# Substitutions in an antibody Fv against Peptidase M23

The target is Peptidase M23 from Microbacteriaceae, possibly a single domain of it: MAPRWRWPVRPPHTITRPFSPPATAYGPGHRGVDIAADPGADVLAPADGTVSFAGVVVDRPVVSIRHADGLVSSVEPVVPTVSAGERVSVGQVIGTVAAAPRHEPDGGVHLGARLHGEYVDPALLLASLRHAVLLPLDP

The starting Fv, with heavy (HC) and light (LC) chains each numbered sequentially: VH: QVQLVQSGAEVKKPGASVKVSCKAFGYNFTKYPIHWVRQAPGQGLEWVGWINPQFDVTKYAQKFQGRVTMTRDTSISTAYMELSRLRSDDTAVYYCARQNSRDSYQALGVWGQGTMVTVSS VL: DIQMTQSPSSVSASVGDRVTIACRASQDIYPFLNWYQQRPGKAPQLLIYAASKLQSGVPSRFSGSGSGTDFTLTINSLQPEDFATYYCQQFGTSLLTFGGGTKLEIK

Structure prediction before any mutation:
Amino acid sequence: MAPRWRWPVRPPHTITRPFSPPATAYGPGHRGVDIAADPGADVLAPADGTVSFAGVVVDRPVVSIRHADGLVSSVEPVVPTVSAGERVSVGQVIGTVAAAPRHEPDGGVHLGARLHGEYVDPALLLASLRHAVLLPLDP
Amino acid sequence: QVQLVQSGAEVKKPGASVKVSCKAFGYNFTKYPIHWVRQAPGQGLEWVGWINPQFDVTKYAQKFQGRVTMTRDTSISTAYMELSRLRSDDTAVYYCARQNSRDSYQALGVWGQGTMVTVSS
Amino acid sequence: DIQMTQSPSSVSASVGDRVTIACRASQDIYPFLNWYQQRPGKAPQLLIYAASKLQSGVPSRFSGSGSGTDFTLTINSLQPEDFATYYCQQFGTSLLTFGGGTKLEIK
Repeated sequence: MAPRWRWPVRPPHTITRPFSPPATAYGPGHRGVDIAADPGADVLAPADGTVSFAGVVVDRPVVSIRHADGLVSSVEPVVPTVSAGERVSVGQVIGTVAAAPRHEPDGGVHLGARLHGEYVDPALLLASLRHAVLLPLDP
Repeated sequence: QVQLVQSGAEVKKPGASVKVSCKAFGYNFTKYPIHWVRQAPGQGLEWVGWINPQFDVTKYAQKFQGRVTMTRDTSISTAYMELSRLRSDDTAVYYCARQNSRDSYQALGVWGQGTMVTVSS
Repeated sequence: DIQMTQSPSSVSASVGDRVTIACRASQDIYPFLNWYQQRPGKAPQLLIYAASKLQSGVPSRFSGSGSGTDFTLTINSLQPEDFATYYCQQFGTSLLTFGGGTKLEIK
């Protein structure tokens, strides 16, 4: 049974750019999803876990969390309220959306998901359909 | 042993600034955020803000935005809170407190002894 | 801003009593709430984190519970050292707030 994630932002939950895996290891693509959020908005842990990274990668602050079953989440750009090694619970504030230093007028966050080191579509981990796991038992 | 030791009491006039220090002992100072919480005489606790000393990142309560600055010096494991344009209602004990190490949940498990700041004309 | 309302503001009780202290949030913050004890002239001390988890070294007579917006701290069989002021603190948003406090006095 696939693990479930909660949205890393408060409602509304709008994907502005979907996952688009590259055709080759070096090809063009999108290795996560982009989610609408205003600068300064709270960013939330998608599941229970341990913060594996909270810092700046190149020019953007990033928070990564190691979850159960080989899953790792990453969210950027996030000004962190947590540090590496901290345990977090699902829905806990892990930081706030950083103001874009460039011309990204909507702001927003990129949510990445890795399963055993391989990028997977975070949208499959999100969504209300996973919360209805009791529904498949209809007669 | 994990400990936070704060600077001594201060008496200030309205309009001045105060800078309170909080020296950390017994742990890796940069690993855990430091919060500042104040308590006016006979009153409850009021969160002022925090600093993540690893990244030099701060967040302040809206009431203090524009008057408070939190800094740190990692070479001496010390956090600072500076409050400017002091008023008589800034009279309070100012505490520094560290987030818990494991299962942190922004829970403040280690507290300094407090620094009394008195603002009077 | 999340507002935290504690009740009662004070309570008188005897050693051995069971006391319950309430904290209500202006919006759903479960389980992102912590409880603190403060003795007169002392710094606060953490009792309970994440609504119900007991801090190391805190006696088992203390417990926390709650869901949504309503939280309680319960002290079973009060001891003389439990007469203090108790505060809740939310971390459901990045802007932390404390409740107004509940003073527990000896009857």

All structures and binding effects here are computational predictions, not experimental measurements.

## Trial 1: HC F55I and Q106T

HC Phe55, in CDR-H2, rests against target Gly55 and Pro80, while HC Gln106, in CDR-H3, grazes target Thr81 and Val93. The double substitution ranks far worse than the starting design, which remains the current lead. No reliable pose emerges. Losing the aromatic ring may matter, but the two effects cannot be separated.

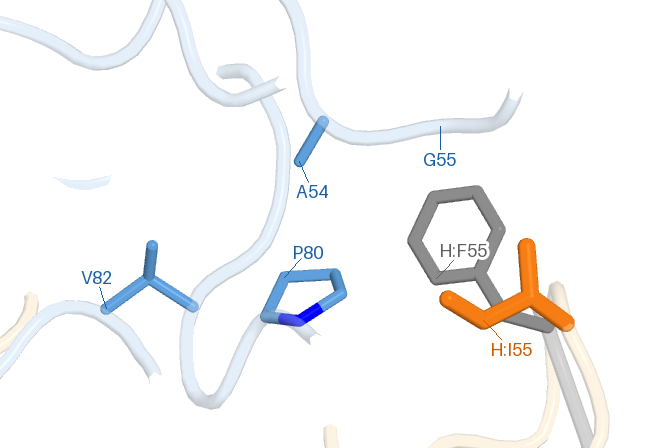
HC F55I overlaid on the earlier pose near target Gly55 and Pro80, with the old side chain gray, the new one orange and target residues blue. These views use one predicted model apiece and draw its polar contacts as dashes; some don't hold up in repeat predictions, and the text doesn't count them.

## Trial 2: HC S101D and LC T93V

HC Ser101 lightly touches target Glu86, and LC Thr93 skims target Arg10, Asp42 and Val93. Replacing both is predicted to be severely damaging, and the Fv cannot be placed confidently. Aspartate might repel Glu86, or valine might suit its charged neighbors poorly.

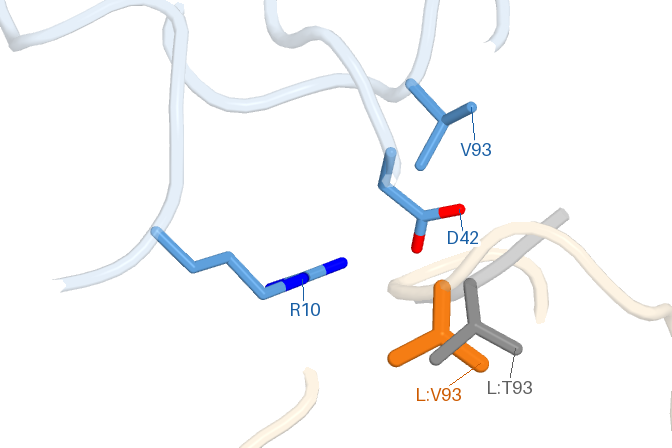
LC T93V overlaid on the earlier pose beside target Arg10, Asp42 and Val93.

## Trial 3: HC R102W and LC S94R

HC Arg102 brushes target Arg87, and LC Ser94, in CDR-L3, hydrogen-bonds to target Asp42. This variant is a much poorer predicted binder, with no dependable pose. Arginine could in principle pair with Asp42, but the added bulk at either position may not fit.

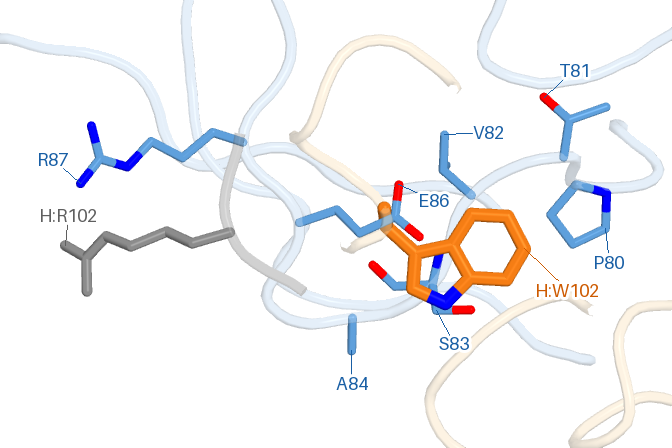
HC R102W overlaid on the earlier pose near target Ser83, Glu86 and Arg87.

## Trial 4: HC Q54M and K59Y

In CDR-H2, HC Gln54 has no lasting target contact and HC Lys59 only just reaches target Thr96. The pair ranks far worse and leaves the pose uncertain. Such sparse original contacts do not explain the drop.

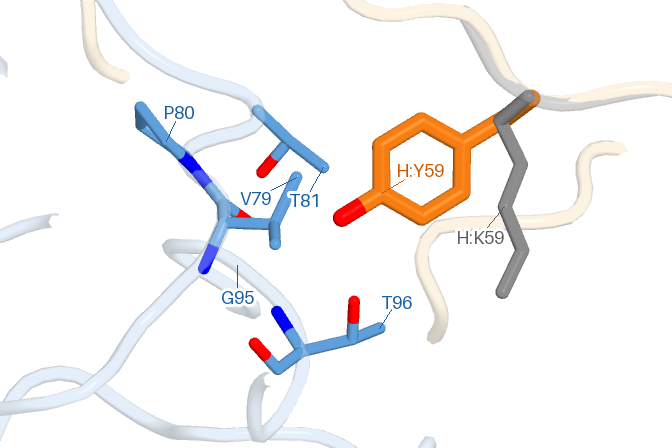
HC K59Y overlaid on the earlier pose near target Val79, Thr81 and Thr96.

## Trial 5: HC K31D, HC D103S and LC S94D

The HC Lys31 backbone hydrogen-bonds to target Ser83, HC Asp103 forms a salt bridge with target Arg87, and LC Ser94 bonds to target Asp42. Together, the substitutions are predicted to be highly damaging. No pose is trustworthy, though removing the salt bridge and putting a carboxylate beside Asp42 are both plausible costs.

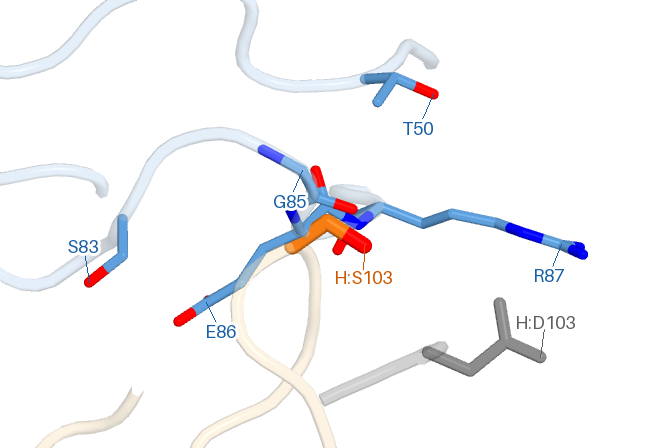
HC D103S overlaid on the earlier pose beside target Glu86 and Arg87.

## Trial 6: LC F32H

LC Phe32, in CDR-L1, lies against target Ser89, Gly91 and Gln92. With histidine, the design ranks far worse and has no convincing pose. Glycine leaves the loop backbone accessible to a flat ring, and the smaller, more polar imidazole probably covers it poorly.

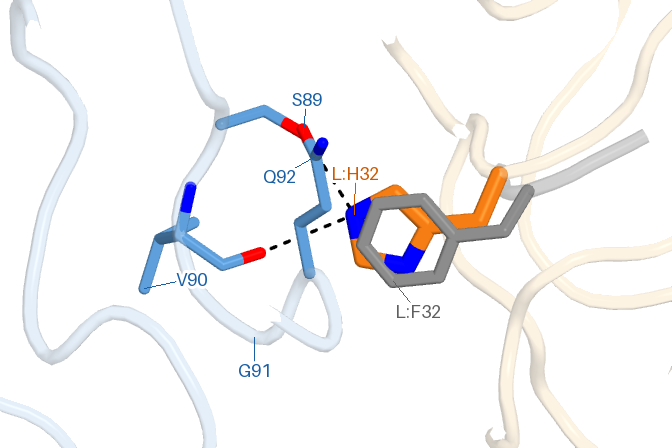
LC F32H with target Ser89, Gly91 and Gln92.

## Trial 7: LC F32N

Asparagine replaces the same ring over target Ser89, Gly91 and Gln92. The result is a much poorer predicted binder, again without a reliable pose. Hydrogen-bonding capacity apparently cannot replace a broad nonpolar face here.

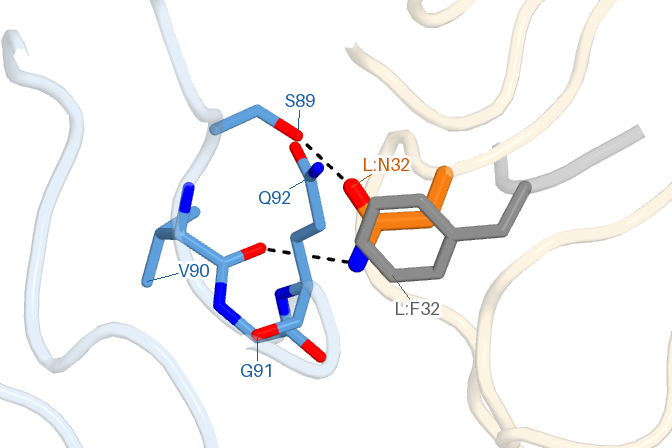
LC F32N beside the target loop from Ser89 to Gln92.

## Trial 8: HC Y105R

HC Tyr105, in CDR-H3, leans on target Gln92. Arginine is predicted to be advantageous, and this variant becomes the current lead. HC Arg105 hydrogen-bonds to target Ser89, while HC Tyr32 gains packing against target Ser83. A long, flexible hydrogen-bond donor probably reaches this polar patch more easily than tyrosine does.

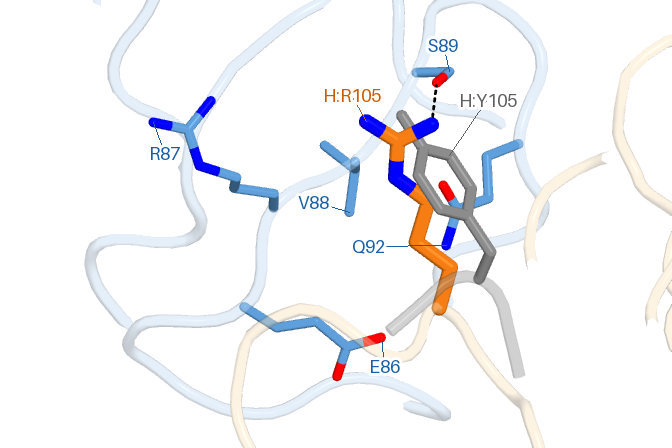
HC Y105R with target Glu86, Ser89 and Gln92.

## Trial 9: HC F55H, HC R105K and LC S94Y

In the current lead, HC Phe55 nestles against target Val56, Pro61, Val79 and Pro80. HC Arg105 bonds to target Ser89, and LC Ser94 engages target Asp42 through backbone and side chain. The variant ranks far worse, and its placement is unresolved. Histidine may be too polar for the hydrophobic patch, or tyrosine too large beside Asp42, but no substitution is isolated.

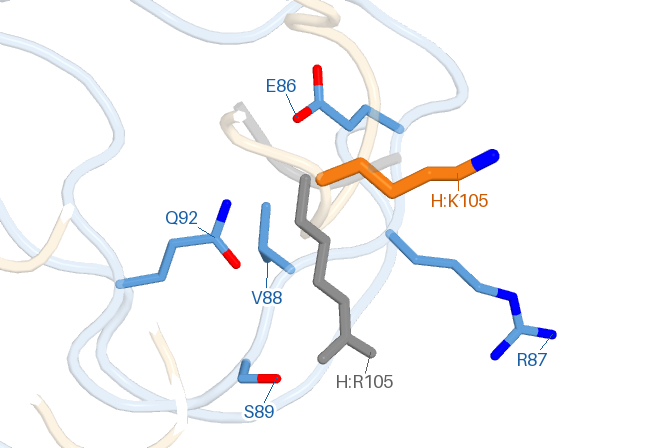
HC R105K overlaid on the earlier pose near target Ser89 and Gln92.

## Trial 10: HC R102K, HC Q106M and LC G92Y

HC Arg102 shares a backbone-to-backbone hydrogen bond with target Arg87, HC Gln106 bonds to target Thr81, and the LC Gly92 backbone bonds to target Arg10. The combination is a better predicted binder, so all three substitutions enter the current lead.

LC Tyr92 keeps the backbone bond and adds side-chain hydrogen bonding and packing with Arg10. HC Met106 rests on Thr81, while HC Lys102 only skims target Gly85, Glu86 and Arg87. New hydrogen bonds join LC Tyr30 to target Arg6 and the HC Ser104 backbone to Glu86, although HC Tyr32 and LC Phe91 lose their packing on target Ser83 and Gln92, respectively. Fuller engagement of Arg10 may help, but the credit belongs to the set.

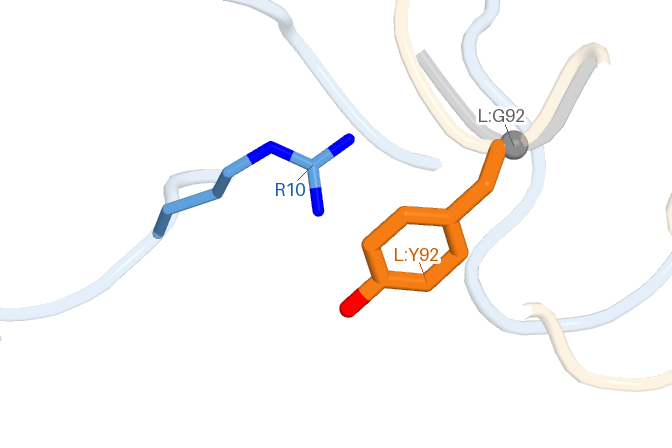
LC G92Y beside target Arg10.

## Trial 11: LC F32L

LC Phe32 still covers target Ser89, Gly91 and Gln92. Leucine is predicted to be strongly damaging. It retains only Gln92, while HC Arg105 loses its packing there and HC Ser104 its backbone bond to target Glu86. New packing by HC Asp103 on target Arg87 and LC Phe91 on Gln92 does not compensate. Alongside histidine and asparagine, this suggests the site needs a large, flat, nonpolar ring.

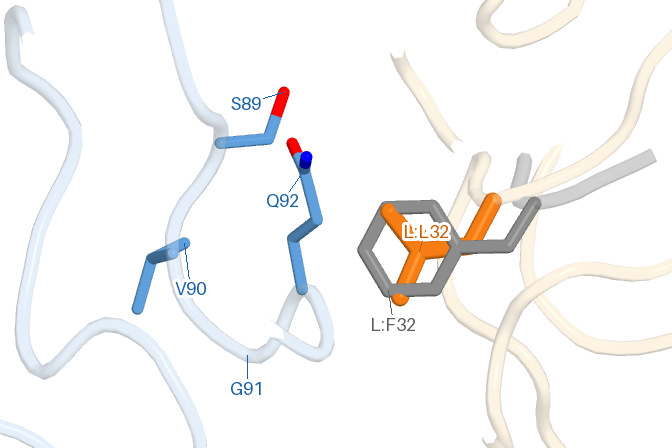
LC F32L with target Ser89, Gly91 and Gln92.

## Trial 12: HC Y32H, P33L and N100G

In CDR-H1, HC Tyr32 grazes target Ser83 and HC Pro33 makes no steady contact; in CDR-H3, HC Asn100 brushes target Glu86. This set ranks worse. HC Leu33 gains packing on target Thr81, HC His32 stays marginal, and HC Gly100 has no regular partner. The HC Lys59 salt bridge to target Asp42 and an HC Ser104 hydrogen bond to Glu86 disappear, perhaps outweighing the gain.

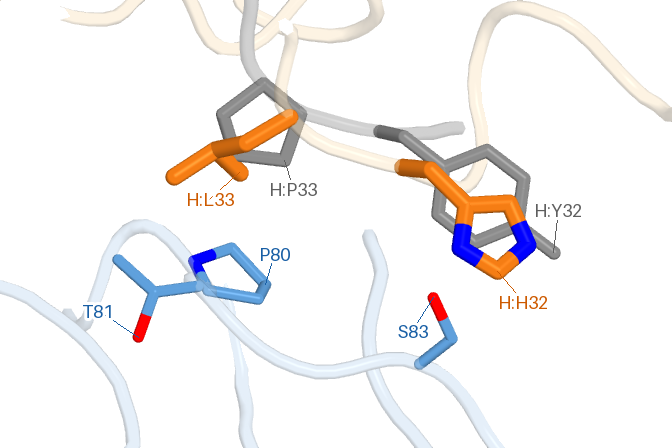
HC P33L and Y32H with target Pro80, Thr81 and Ser83.

## Trial 13: HC F55Y

HC Phe55 contacts target Val56, Pro61, Val79 and Pro80. Tyrosine is predicted to be tolerated, ranking about the same, and the current lead keeps phenylalanine. The new ring touches the same residues, suggesting that the aromatic face does the work and the hydroxyl adds little.

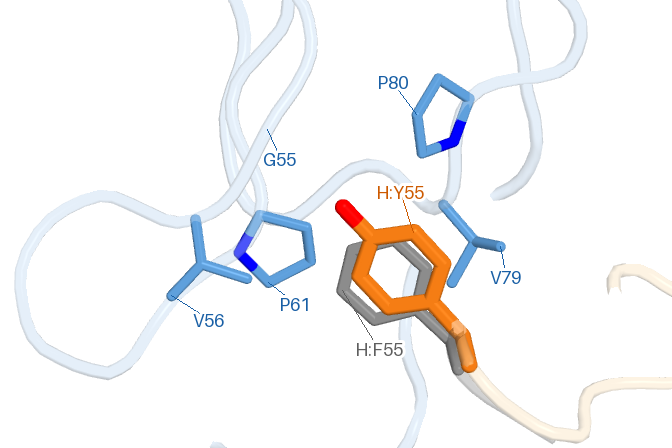
HC F55Y with target Val56, Pro61, Val79 and Pro80.

## Trial 14: HC Q99T

HC Gln99, in CDR-H3, hydrogen-bonds to the backbone of target Thr81. The threonine variant is a poorer predicted binder. Probably too short to make that bond, it merely brushes target Glu86. Bonds from the HC Ser104 backbone to Glu86 and from HC Arg105 to target Gln92 also vanish. Added packing by HC Tyr32 and Pro33, and a backbone bond between HC Lys102 and target Arg87, apparently cannot offset this.

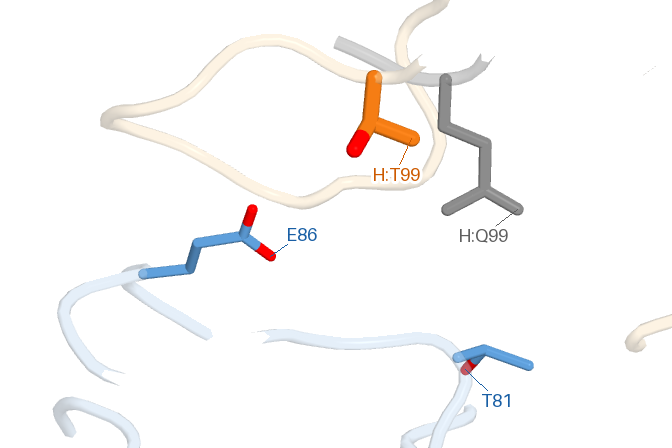
HC Q99T with target Thr81 and Glu86.

## Trial 15: LC T93S

LC Thr93 makes glancing contact with target Arg10, Asp42 and Val93. Serine ranks about level with the current lead and is not carried forward. The same light contacts persist, so the threonine methyl seems dispensable.

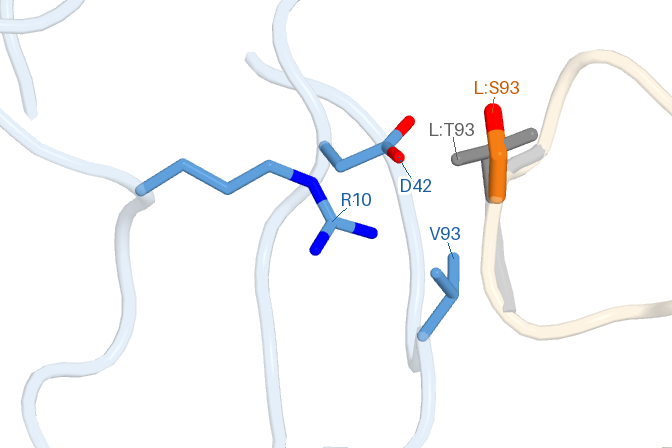
LC T93S with target Arg10, Asp42 and Val93.

## Trial 16: HC K31D, Y32H and M106R

HC Lys31 packs against target Ser83 and bonds to it through the backbone, HC Tyr32 grazes that serine, and HC Met106 sits on target Thr81. The variant ranks far worse and yields no credible pose. Burying a charge near Thr81 could be costly, but the CDR-H1 substitutions may also contribute.

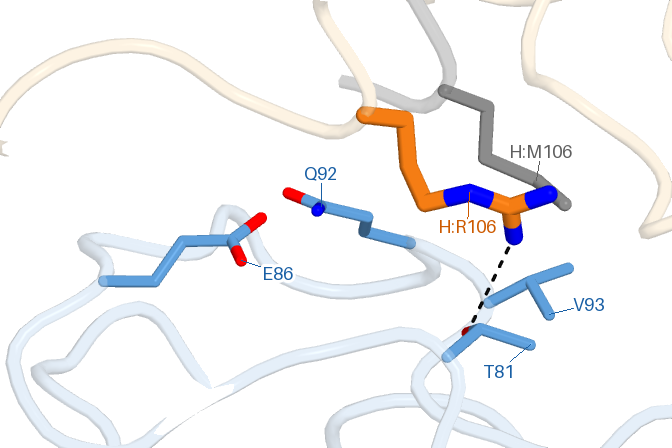
HC M106R with target Thr81, Glu86, Gln92 and Val93.

## Trial 17: HC Y32T and P33L

HC Tyr32 scarcely reaches target Ser83, and HC Pro33 lacks a consistent target partner. The pair is predicted to be advantageous and joins the current lead. HC Leu33 packs against target Thr81, while HC Thr32 makes no steady contact. HC Asn52 loses packing on target Val79, and HC Lys59 its salt bridge to target Asp42.

The leucine contact plausibly helps, though it is never tested alone. Trial 12 shares both the leucine and the lost salt bridge, so its decline more likely reflects HC His32, HC Gly100 or the absence of HC Thr32.

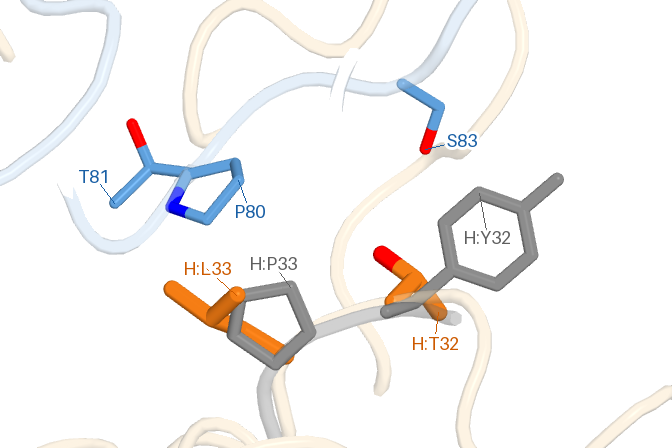
HC P33L and Y32T with target Pro80, Thr81 and Ser83.

## The resulting design

The best design comes from trial 17 and carries HC Y32T, P33L, R102K, Y105R and Q106M, plus LC G92Y. It ranks far better than the start, with a confidently predicted interface.

Its sequence is: VH: QVQLVQSGAEVKKPGASVKVSCKAFGYNFTKTLIHWVRQAPGQGLEWVGWINPQFDVTKYAQKFQGRVTMTRDTSISTAYMELSRLRSDDTAVYYCARQNSKDSRMALGVWGQGTMVTVSS VL: DIQMTQSPSSVSASVGDRVTIACRASQDIYPFLNWYQQRPGKAPQLLIYAASKLQSGVPSRFSGSGSGTDFTLTINSLQPEDFATYYCQQFYTSLLTFGGGTKLEIK

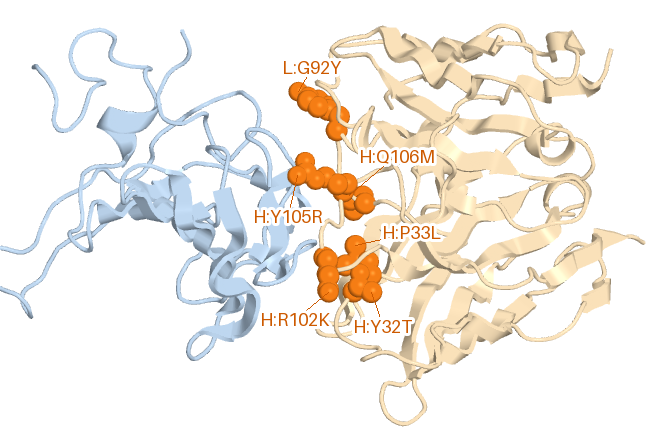
The final complex, with the target pale blue, the binder pale orange and side chains that differ from the start as orange spheres.

## What this target wants from a binder

The predictions favor phenylalanine at LC 32, over target Ser89, Gly91 and Gln92, and phenylalanine or tyrosine at HC 55, against the valine and proline patch. Single substitutions also support long hydrogen-bond donors: HC Gln99 for the target Thr81 backbone, and HC Arg105 for Ser89 and Gln92.

Evidence from combined substitutions is less direct. It favors nonpolar HC Leu33 and Met106 around Thr81, LC Tyr92 against target Arg10, and the small, polar LC Ser94 at target Asp42. Bonding between HC Ser104 and target Glu86 also looks worth preserving.

The predictions argue against smaller or more polar residues at LC 32 and against shortening HC Gln99. More tentatively, they disfavor bulk or charge at LC 94, a charge at HC 106, and giving up the six-membered ring at HC 55.